Q: The target is a DUF4911 domain-containing protein from Candidatus Binataceae, with the sequence: MDMKSNDRHDDPAASASAGPAIKSVLFWIEPRKMTLFKAIIESYDNLATLRTEDPIHHRLRLYYGIESEADVMDLLDRIAAEFLLRRLE

The starting nanobody, numbered sequentially along its chain, is: QVQLQESGGGLVQAGGSLRLSCKASGIIFSDNQMTWYRQAPGKERELVALISRSGGTNTVDSVKGRFTISRDNVQNTVYLEMNNLKPEDTAVYYCNADDLETGEEYWGQGTQVTVSS

Modelled complex:
């Protein structure tokens, strides 16, 4: 969207930091639990899309719509301990 | 300004116990997951234990059954209870605060744990 119109209060880009955009979070998990983690994420169809960003260093990225952010963060918090999940960015 | 202050380290004989504390100020403590890491001389820093904002806990295999992480959101403090200590547990222990929603991360200065055989 139009990020150049910061002085106009009716400009959607100027009034919204994230808009209806897709957001992402980069994180690490315990590698031995990767298969289980993927299965859990996939059980929530239409919540988020998981991508492996760096398979050597076990860096994962989860993409989600802004309207799902609270649910995604709640899910990640609920399972963070089991997977030793740590945000990287 | 944000501070994480570790305490409780020291010298202990193998088989002994220590309790580390990390007091946080300048953050909304309850919004953060808390992690203990350790770094032995000449080695990379490694994760030891994690406690999520909701209180779920886990430890790595090398300390499972011996170390317990806990938190007190009233005192803004995370703890690491270390039992049956071994010489290989010798390291500087660091606490880490991480906000999953914002990506903000903070580290303590570390506290030395030395386990003599």
């Amino acid at each position: 969207m139009d990020m150049k119109s910061n002085d106009r209060h009716d400009d959607p880009a100027a009034s919204a930091s994230a808009g209806p955009a897709i957001k992402s979070v980069l994180f690490w998990i315990e590698p031995r639990k990767m298969t289980l983690f993927k299965a859990i994420i996939e059980s929530y169809d239409n919540l988020a899309t998981l991508r492996t960003e760096d398979p050597i260093h076990h860096r994962l990225r989860l993409y989600y719509g802004i309207e799902s952010e609270a649910d995604v963060m709640d899910l990640l918090d609920r399972i963070a301990a089991e997977f030793l999940l740590r945000r990287l960015e | 300004q944000v501070q994480l202050q570790e305490s409780g380290g020291g010298l202990v004989q193998a088989g002994g116990s220590l309790r580390l504390s990390c007091k946080a100020s300048g953050i909304i403590f309850s919004d953060n997951q808390m992690t203990w890491y350790r770094q032995a001389p000449g080695k990379e820093r490694e994760l030891v234990a994690l406690i999520s904002r909701s209180g779920g806990t886990n430890t790595v295999d090398s300390v499972k059954g011996r170390f317990t992480i806990s938190r007190d959101n009233v005192q803004n403090t995370v703890y690491l209870e270390m039992n049956n200590l071994k010489p290989e547990d010798t390291a500087v222990y660091y606490c880490n605060a991480d906000d999953l929603e914002t990506g903000e991360e903070y580290w303590g200065q570390g506290t030395q744990v030395t386990v003599s055989s």

A: All structures and binding outcomes here are computed predictions rather than measurements.

Q: What does the first step, S52G/S54L, do?

A: The predicted effect is strongly negative. In the binder's CDR2, Ser54 hydrogen-bonds to the target's Asp77, while Ser52 only grazes Asp77 and Ala80. The variant has no reliable placement on the target. Leucine cannot supply that bond and glycine may loosen the loop, but the two effects cannot be separated.

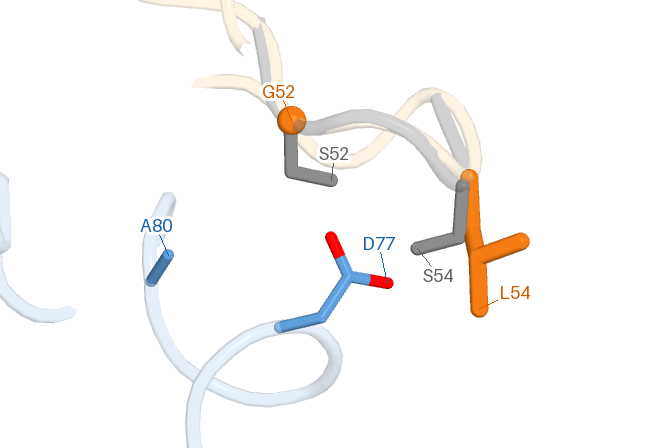
S52G/S54L laid onto the earlier pose near Asp77 and Ala80, with old side chains gray, new ones orange and target residues blue. These views use one predicted model apiece and draw its polar contacts as dashes; the text follows the consensus of the predictions, so the two can differ.

Q: How does G56W/G103R fare?

A: It is predicted to destabilize the complex greatly. The binder's Gly56, in CDR2, lies at the edge of target Ala81, and Gly103, in CDR3, skirts target Arg87 and Glu89. With large side chains at both sites, the binding arrangement becomes uncertain. Crowding or lost backbone freedom at either could be responsible.

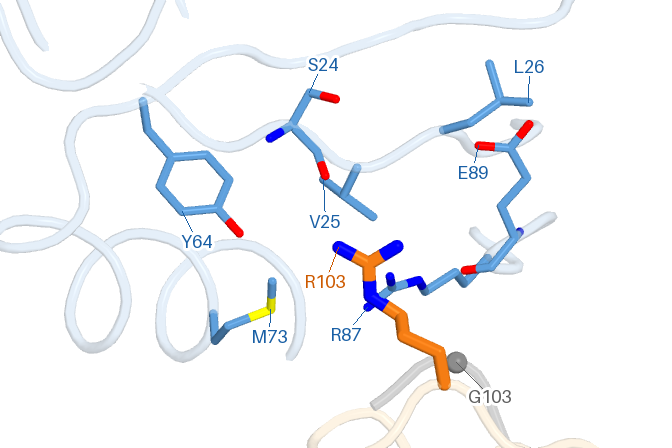
G103R laid onto the earlier pose, with target residues including Met73, Arg87 and Glu89.

Q: What about E101R, in CDR3?

A: Predicted binding is improved. Glu101 rests against the target's Met73 and makes a backbone hydrogen bond to Arg87. Arginine keeps the Met73 contact, though the bond is absent in this structure, so the contacts don't explain the gain. A positive charge may be more welcome near the target's acidic Asp74. E101R is carried forward in the best design so far.

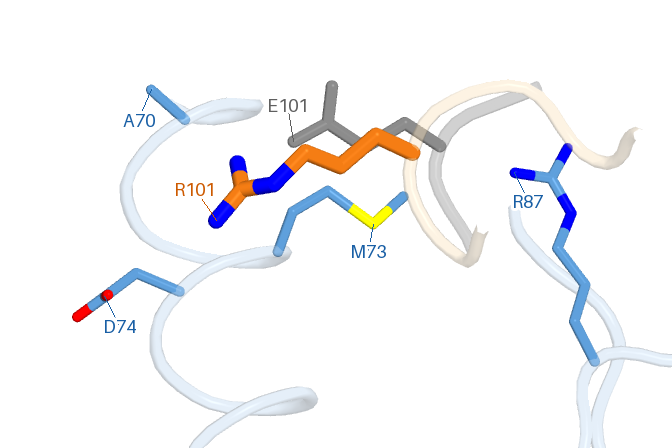
E101R with target Ala70, Met73, Asp74 and Arg87.

Q: And L100A next door?

A: Predicted binding is sharply reduced. The binder's Leu100 nestles against target Leu76, Leu85 and Arg87, bridging a helix and a loop, and its backbone hydrogen-bonds to Arg87. With alanine, no dependable pose emerges. A methyl group is probably too small to cover this largely hydrophobic patch.

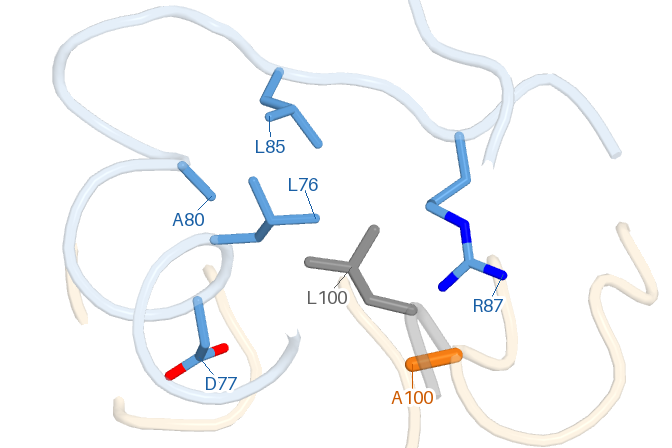
L100A with target Leu76, Asp77, Ala80, Leu85 and Arg87.

Q: What happens with L100I?

A: Predicted binding is essentially unchanged. Isoleucine keeps leucine's contacts with target Leu76 and Leu85 and the backbone bond to Arg87, while trading packing against Arg87 for packing against Asp77. A hydrophobic side chain of the same size apparently serves about as well. Leu100 stays.

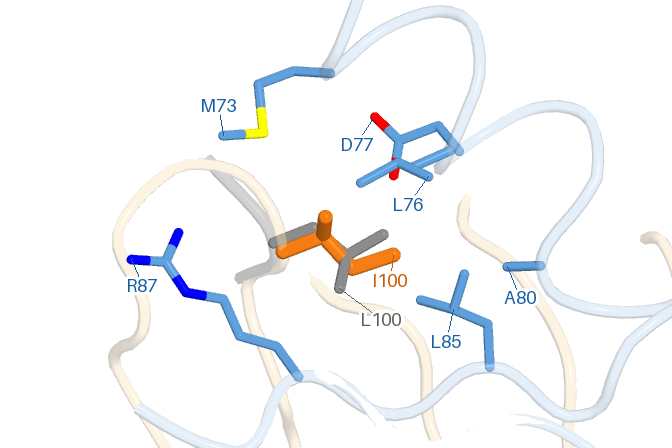
L100I with target Met73, Leu76, Asp77, Leu85 and Arg87.

Q: What does Q33N do in CDR1?

A: The swap has a large negative predicted effect. Gln33 hydrogen-bonds to the backbone of target Leu85. Asparagine, one carbon shorter, loses that bond and only brushes Asp77 and Ala80. The binder also shifts, and its Asp98 loses a hydrogen bond to the backbone of target Arg87. The damage may reflect this wider rearrangement more than the local loss.

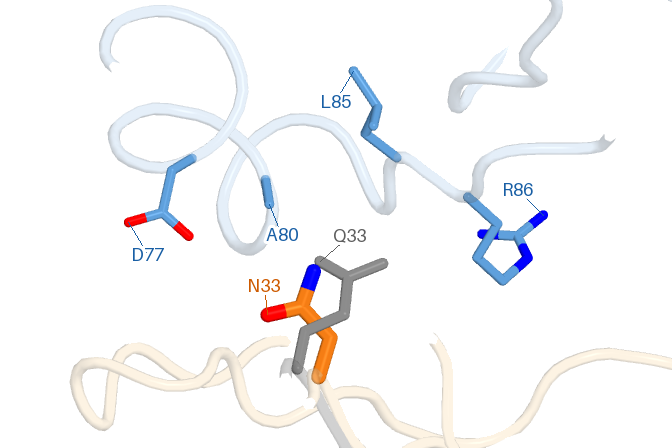
Q33N with target Asp77, Ala80, Leu85 and Arg86.

Q: How about N58I?

A: It is predicted to destabilize the complex severely. Asn58, in CDR2, hydrogen-bonds to the backbone of target Ala81 and Glu82, and lies against Ala81 and Leu84. The isoleucine variant cannot be placed with confidence. Backbone groups at the end of a helix often need polar partners, which a hydrocarbon side chain cannot provide.

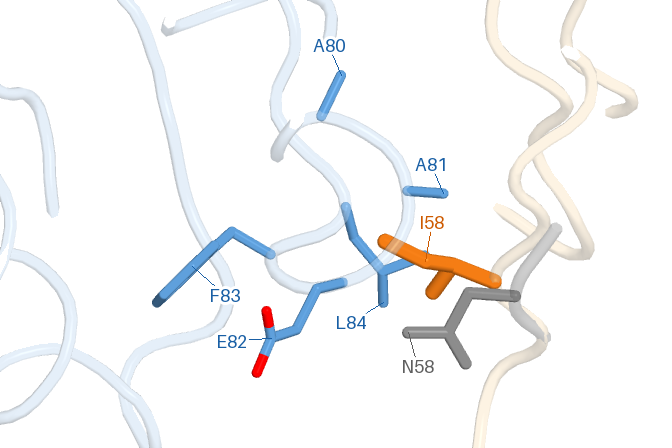
N58I laid onto the earlier pose near target Ala81, Glu82 and Leu84.

Q: And S52L?

A: Predicted binding is greatly reduced. The binder's Ser52 has only slight contact with target Asp77 and Ala80, yet leucine here leaves the pose unresolved. There may be little room against the helix, or serine may help shape CDR2. A light contact need not mean a free position.

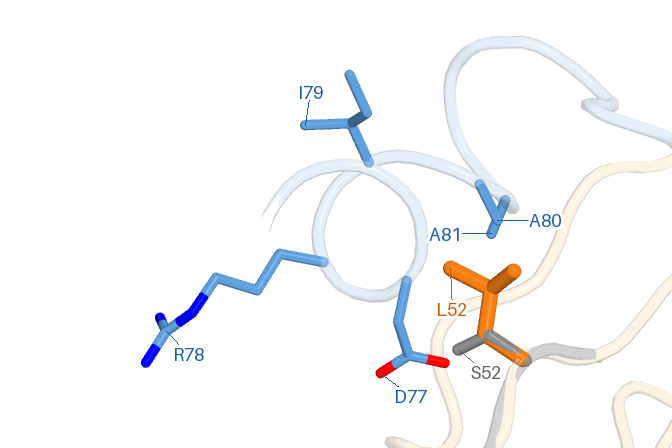
S52L laid onto the earlier pose beside target Asp77 through Ala81.

Q: What comes of Q33N/R53L?

A: The predicted effect is strongly negative. In the best design so far, Gln33 bonds to the backbone of target Leu85, and Arg53, in CDR2, leans on target Asp77. The variant yields no trustworthy pose. Q33N alone is already very costly in this background, so the result says little about Leu53.

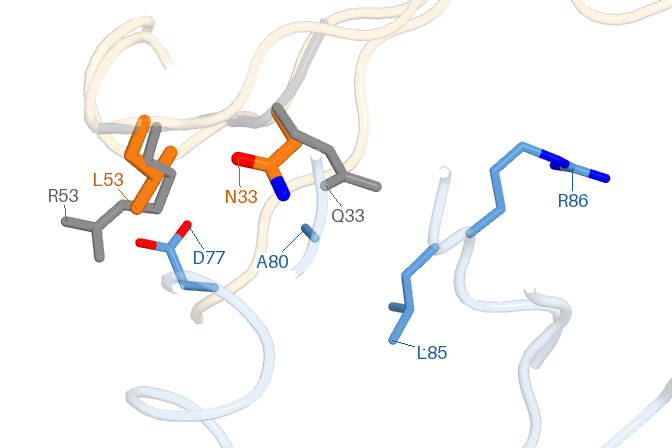
Q33N/R53L laid onto the earlier pose near target Asp77, Ala80, Leu85 and Arg86.

Q: What about the aromatic pair R53Y/L100F?

A: Together they are predicted to destabilize the complex substantially. Tyr53 keeps arginine's contact with target Asp77 and adds a backbone hydrogen bond to it. Phe100 retains leucine's contacts and also reaches target Met73 and Arg86. However, the binder's Asn58 loses its bond to the backbone of Glu82. Either ring might disturb the fit enough to outweigh the added contacts.

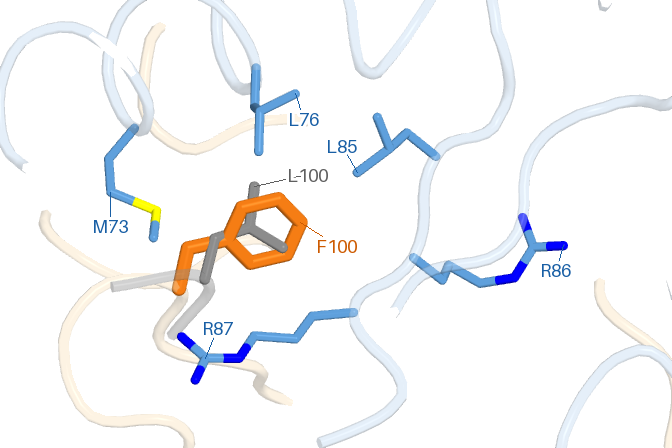
L100F with target Met73, Leu76, Leu85, Arg86 and Arg87, and the old binder laid onto the new pose.

Q: How does G103T fare?

A: Predicted binding is reduced. Where glycine hardly meets target Arg87 and Glu89, threonine presses against Arg87, but the binder's Asp98 loses its hydrogen bond to that residue's backbone. A branched side chain may distort CDR3, costing more than the new packing returns.

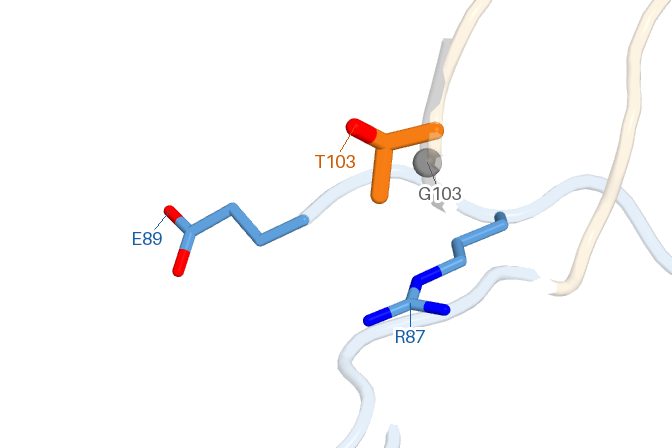
G103T with target Arg87 and Glu89.

Q: And R101Y?

A: The predicted effect is negative. Tyrosine keeps arginine's contact with target Met73, extends to Glu69 and makes a backbone hydrogen bond to Arg87. Those additions don't account for a decline. Since arginine outperforms both glutamate and tyrosine, this acidic stretch of the target may favor a positive charge.

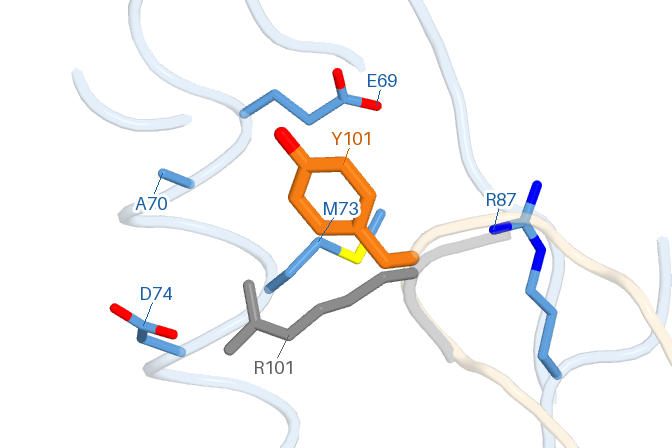
R101Y with target Glu69, Ala70, Met73, Asp74 and Arg87.

Q: What does D98Q/E105D do in CDR3?

A: The pair is predicted to stabilize the complex. Gln98 preserves aspartate's hydrogen bond to the backbone of target Arg87 and adds packing against that residue. Asp105 forms a salt bridge with target Arg86, as Glu105 does before the swap. Glutamine's longer reach or aspartate's lower flexibility could help, but neither is tested alone. Both join E101R in the best design so far.

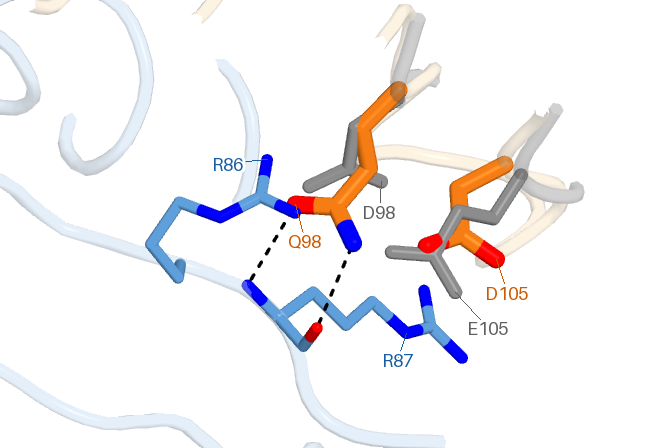
D98Q/E105D with target Arg86 and Arg87.

Q: What happens with R53L/G56D?

A: Predicted binding is about unchanged. Leu53 sits against target Asp77 as arginine does. Asp56 stays peripheral, like glycine, skimming target Ala81 and now Arg78. Elsewhere, the binder's Arg101 gains a salt bridge with target Asp74, without a net benefit. Both positions seem to have some latitude, though opposing effects could cancel. Neither swap is kept.

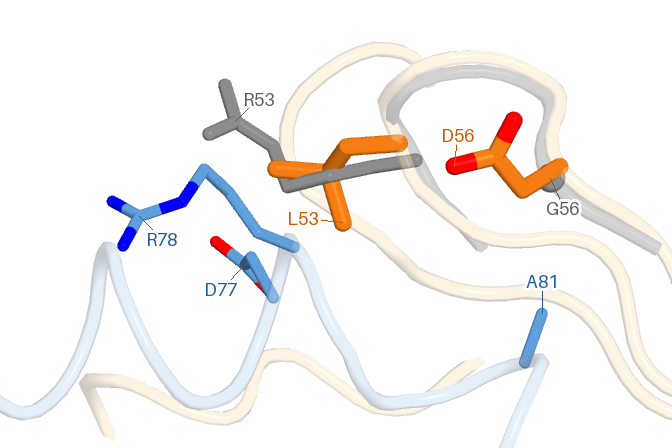
R53L/G56D with target Asp77, Arg78 and Ala81.

Q: How about L50S?

A: This swap is predicted to destabilize the complex. Leu50, in CDR2, covers target Ala81 and Leu84, whereas serine scarcely reaches Leu84. The salt bridge between binder Arg101 and target Asp74 appears here too, but does not rescue the design. A small polar side chain probably leaves this hydrophobic surface poorly covered.

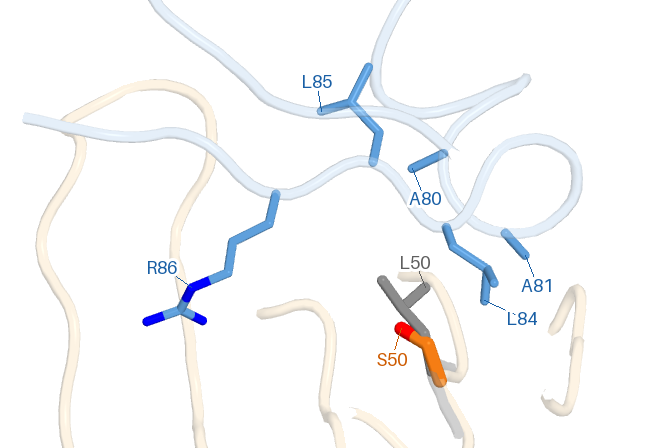
L50S with target Ala80, Ala81, Leu84, Leu85 and Arg86.

Q: And Q33N/G56D?

A: The predicted effect is roughly neutral. Asn33 again gives up the bond to the backbone of target Leu85 and only grazes Asp77 and Ala80, while Asp56 adds a faint touch on Arg78 to glycine's on Ala81. The contacts don't explain why Q33N is tolerated now. D98Q/E105D may steady the pose, or Asp56 may compensate, so the cost of losing Gln33 appears to depend on context. The pair is not carried forward.

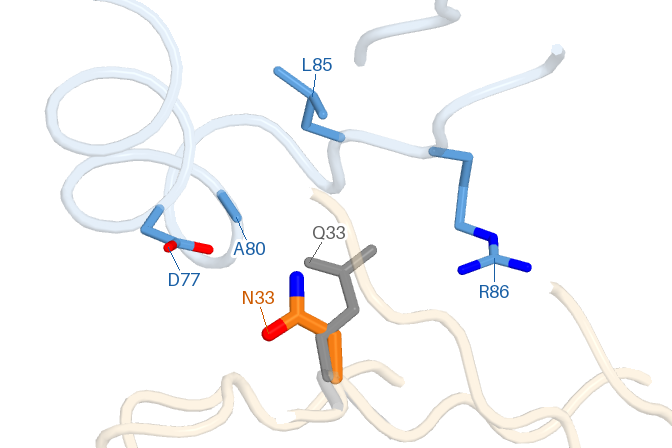
Q33N with target Asp77, Ala80, Leu85 and Arg86.

Q: Which design is best overall?

A: It is the one carrying D98Q/E101R/E105D, all in CDR3. Its predicted binding is greatly improved over the start, and its modelled interface is confident. Its sequence is: QVQLQESGGGLVQAGGSLRLSCKASGIIFSDNQMTWYRQAPGKERELVALISRSGGTNTVDSVKGRFTISRDNVQNTVYLEMNNLKPEDTAVYYCNAQDLRTGEDYWGQGTQVTVSS

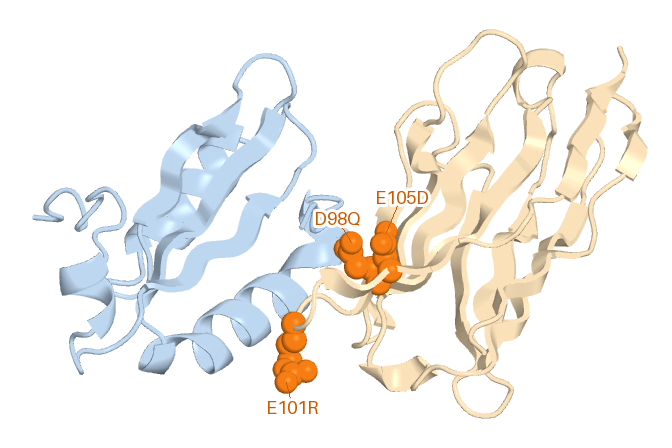
The final complex, with the target pale blue, the binder pale orange and the side chains at 98, 101 and 105 as orange spheres.

Q: What does this target want from a binder?

A: The predictions favor a binder that covers the target's helix from Met73 to Glu82 and the following loop from Leu84 to Arg87. Hydrophobic coverage comes from leucine or isoleucine at binder position 100, against target Leu76 and Leu85, and from Leu50, against target Ala81 and Leu84.

The target's exposed backbone calls for polar partners. Binder Asn58 bonds to Ala81 and Glu82, Gln98 to Arg87, and Gln33 to Leu85, although that last bond is dispensable in one setting. Target Arg86 is met by an acidic side chain at binder position 105 and by hydrogen bonds from Tyr37 and Asn96. Arginine is preferred at 101, beside target Met73 and near Asp74. In the framework, Leu47 lies against target Leu84 and Arg86, and Asp61 pairs with target Arg32, though neither is varied.

The predictions argue against shrinking Leu50 or Leu100, replacing Asn58 with a hydrophobic residue, adding bulk at Ser52 or Gly103, and placing aromatic rings at 53 and 100 together. They give little reward for extra contacts that come at the expense of existing hydrogen bonds to the target's backbone.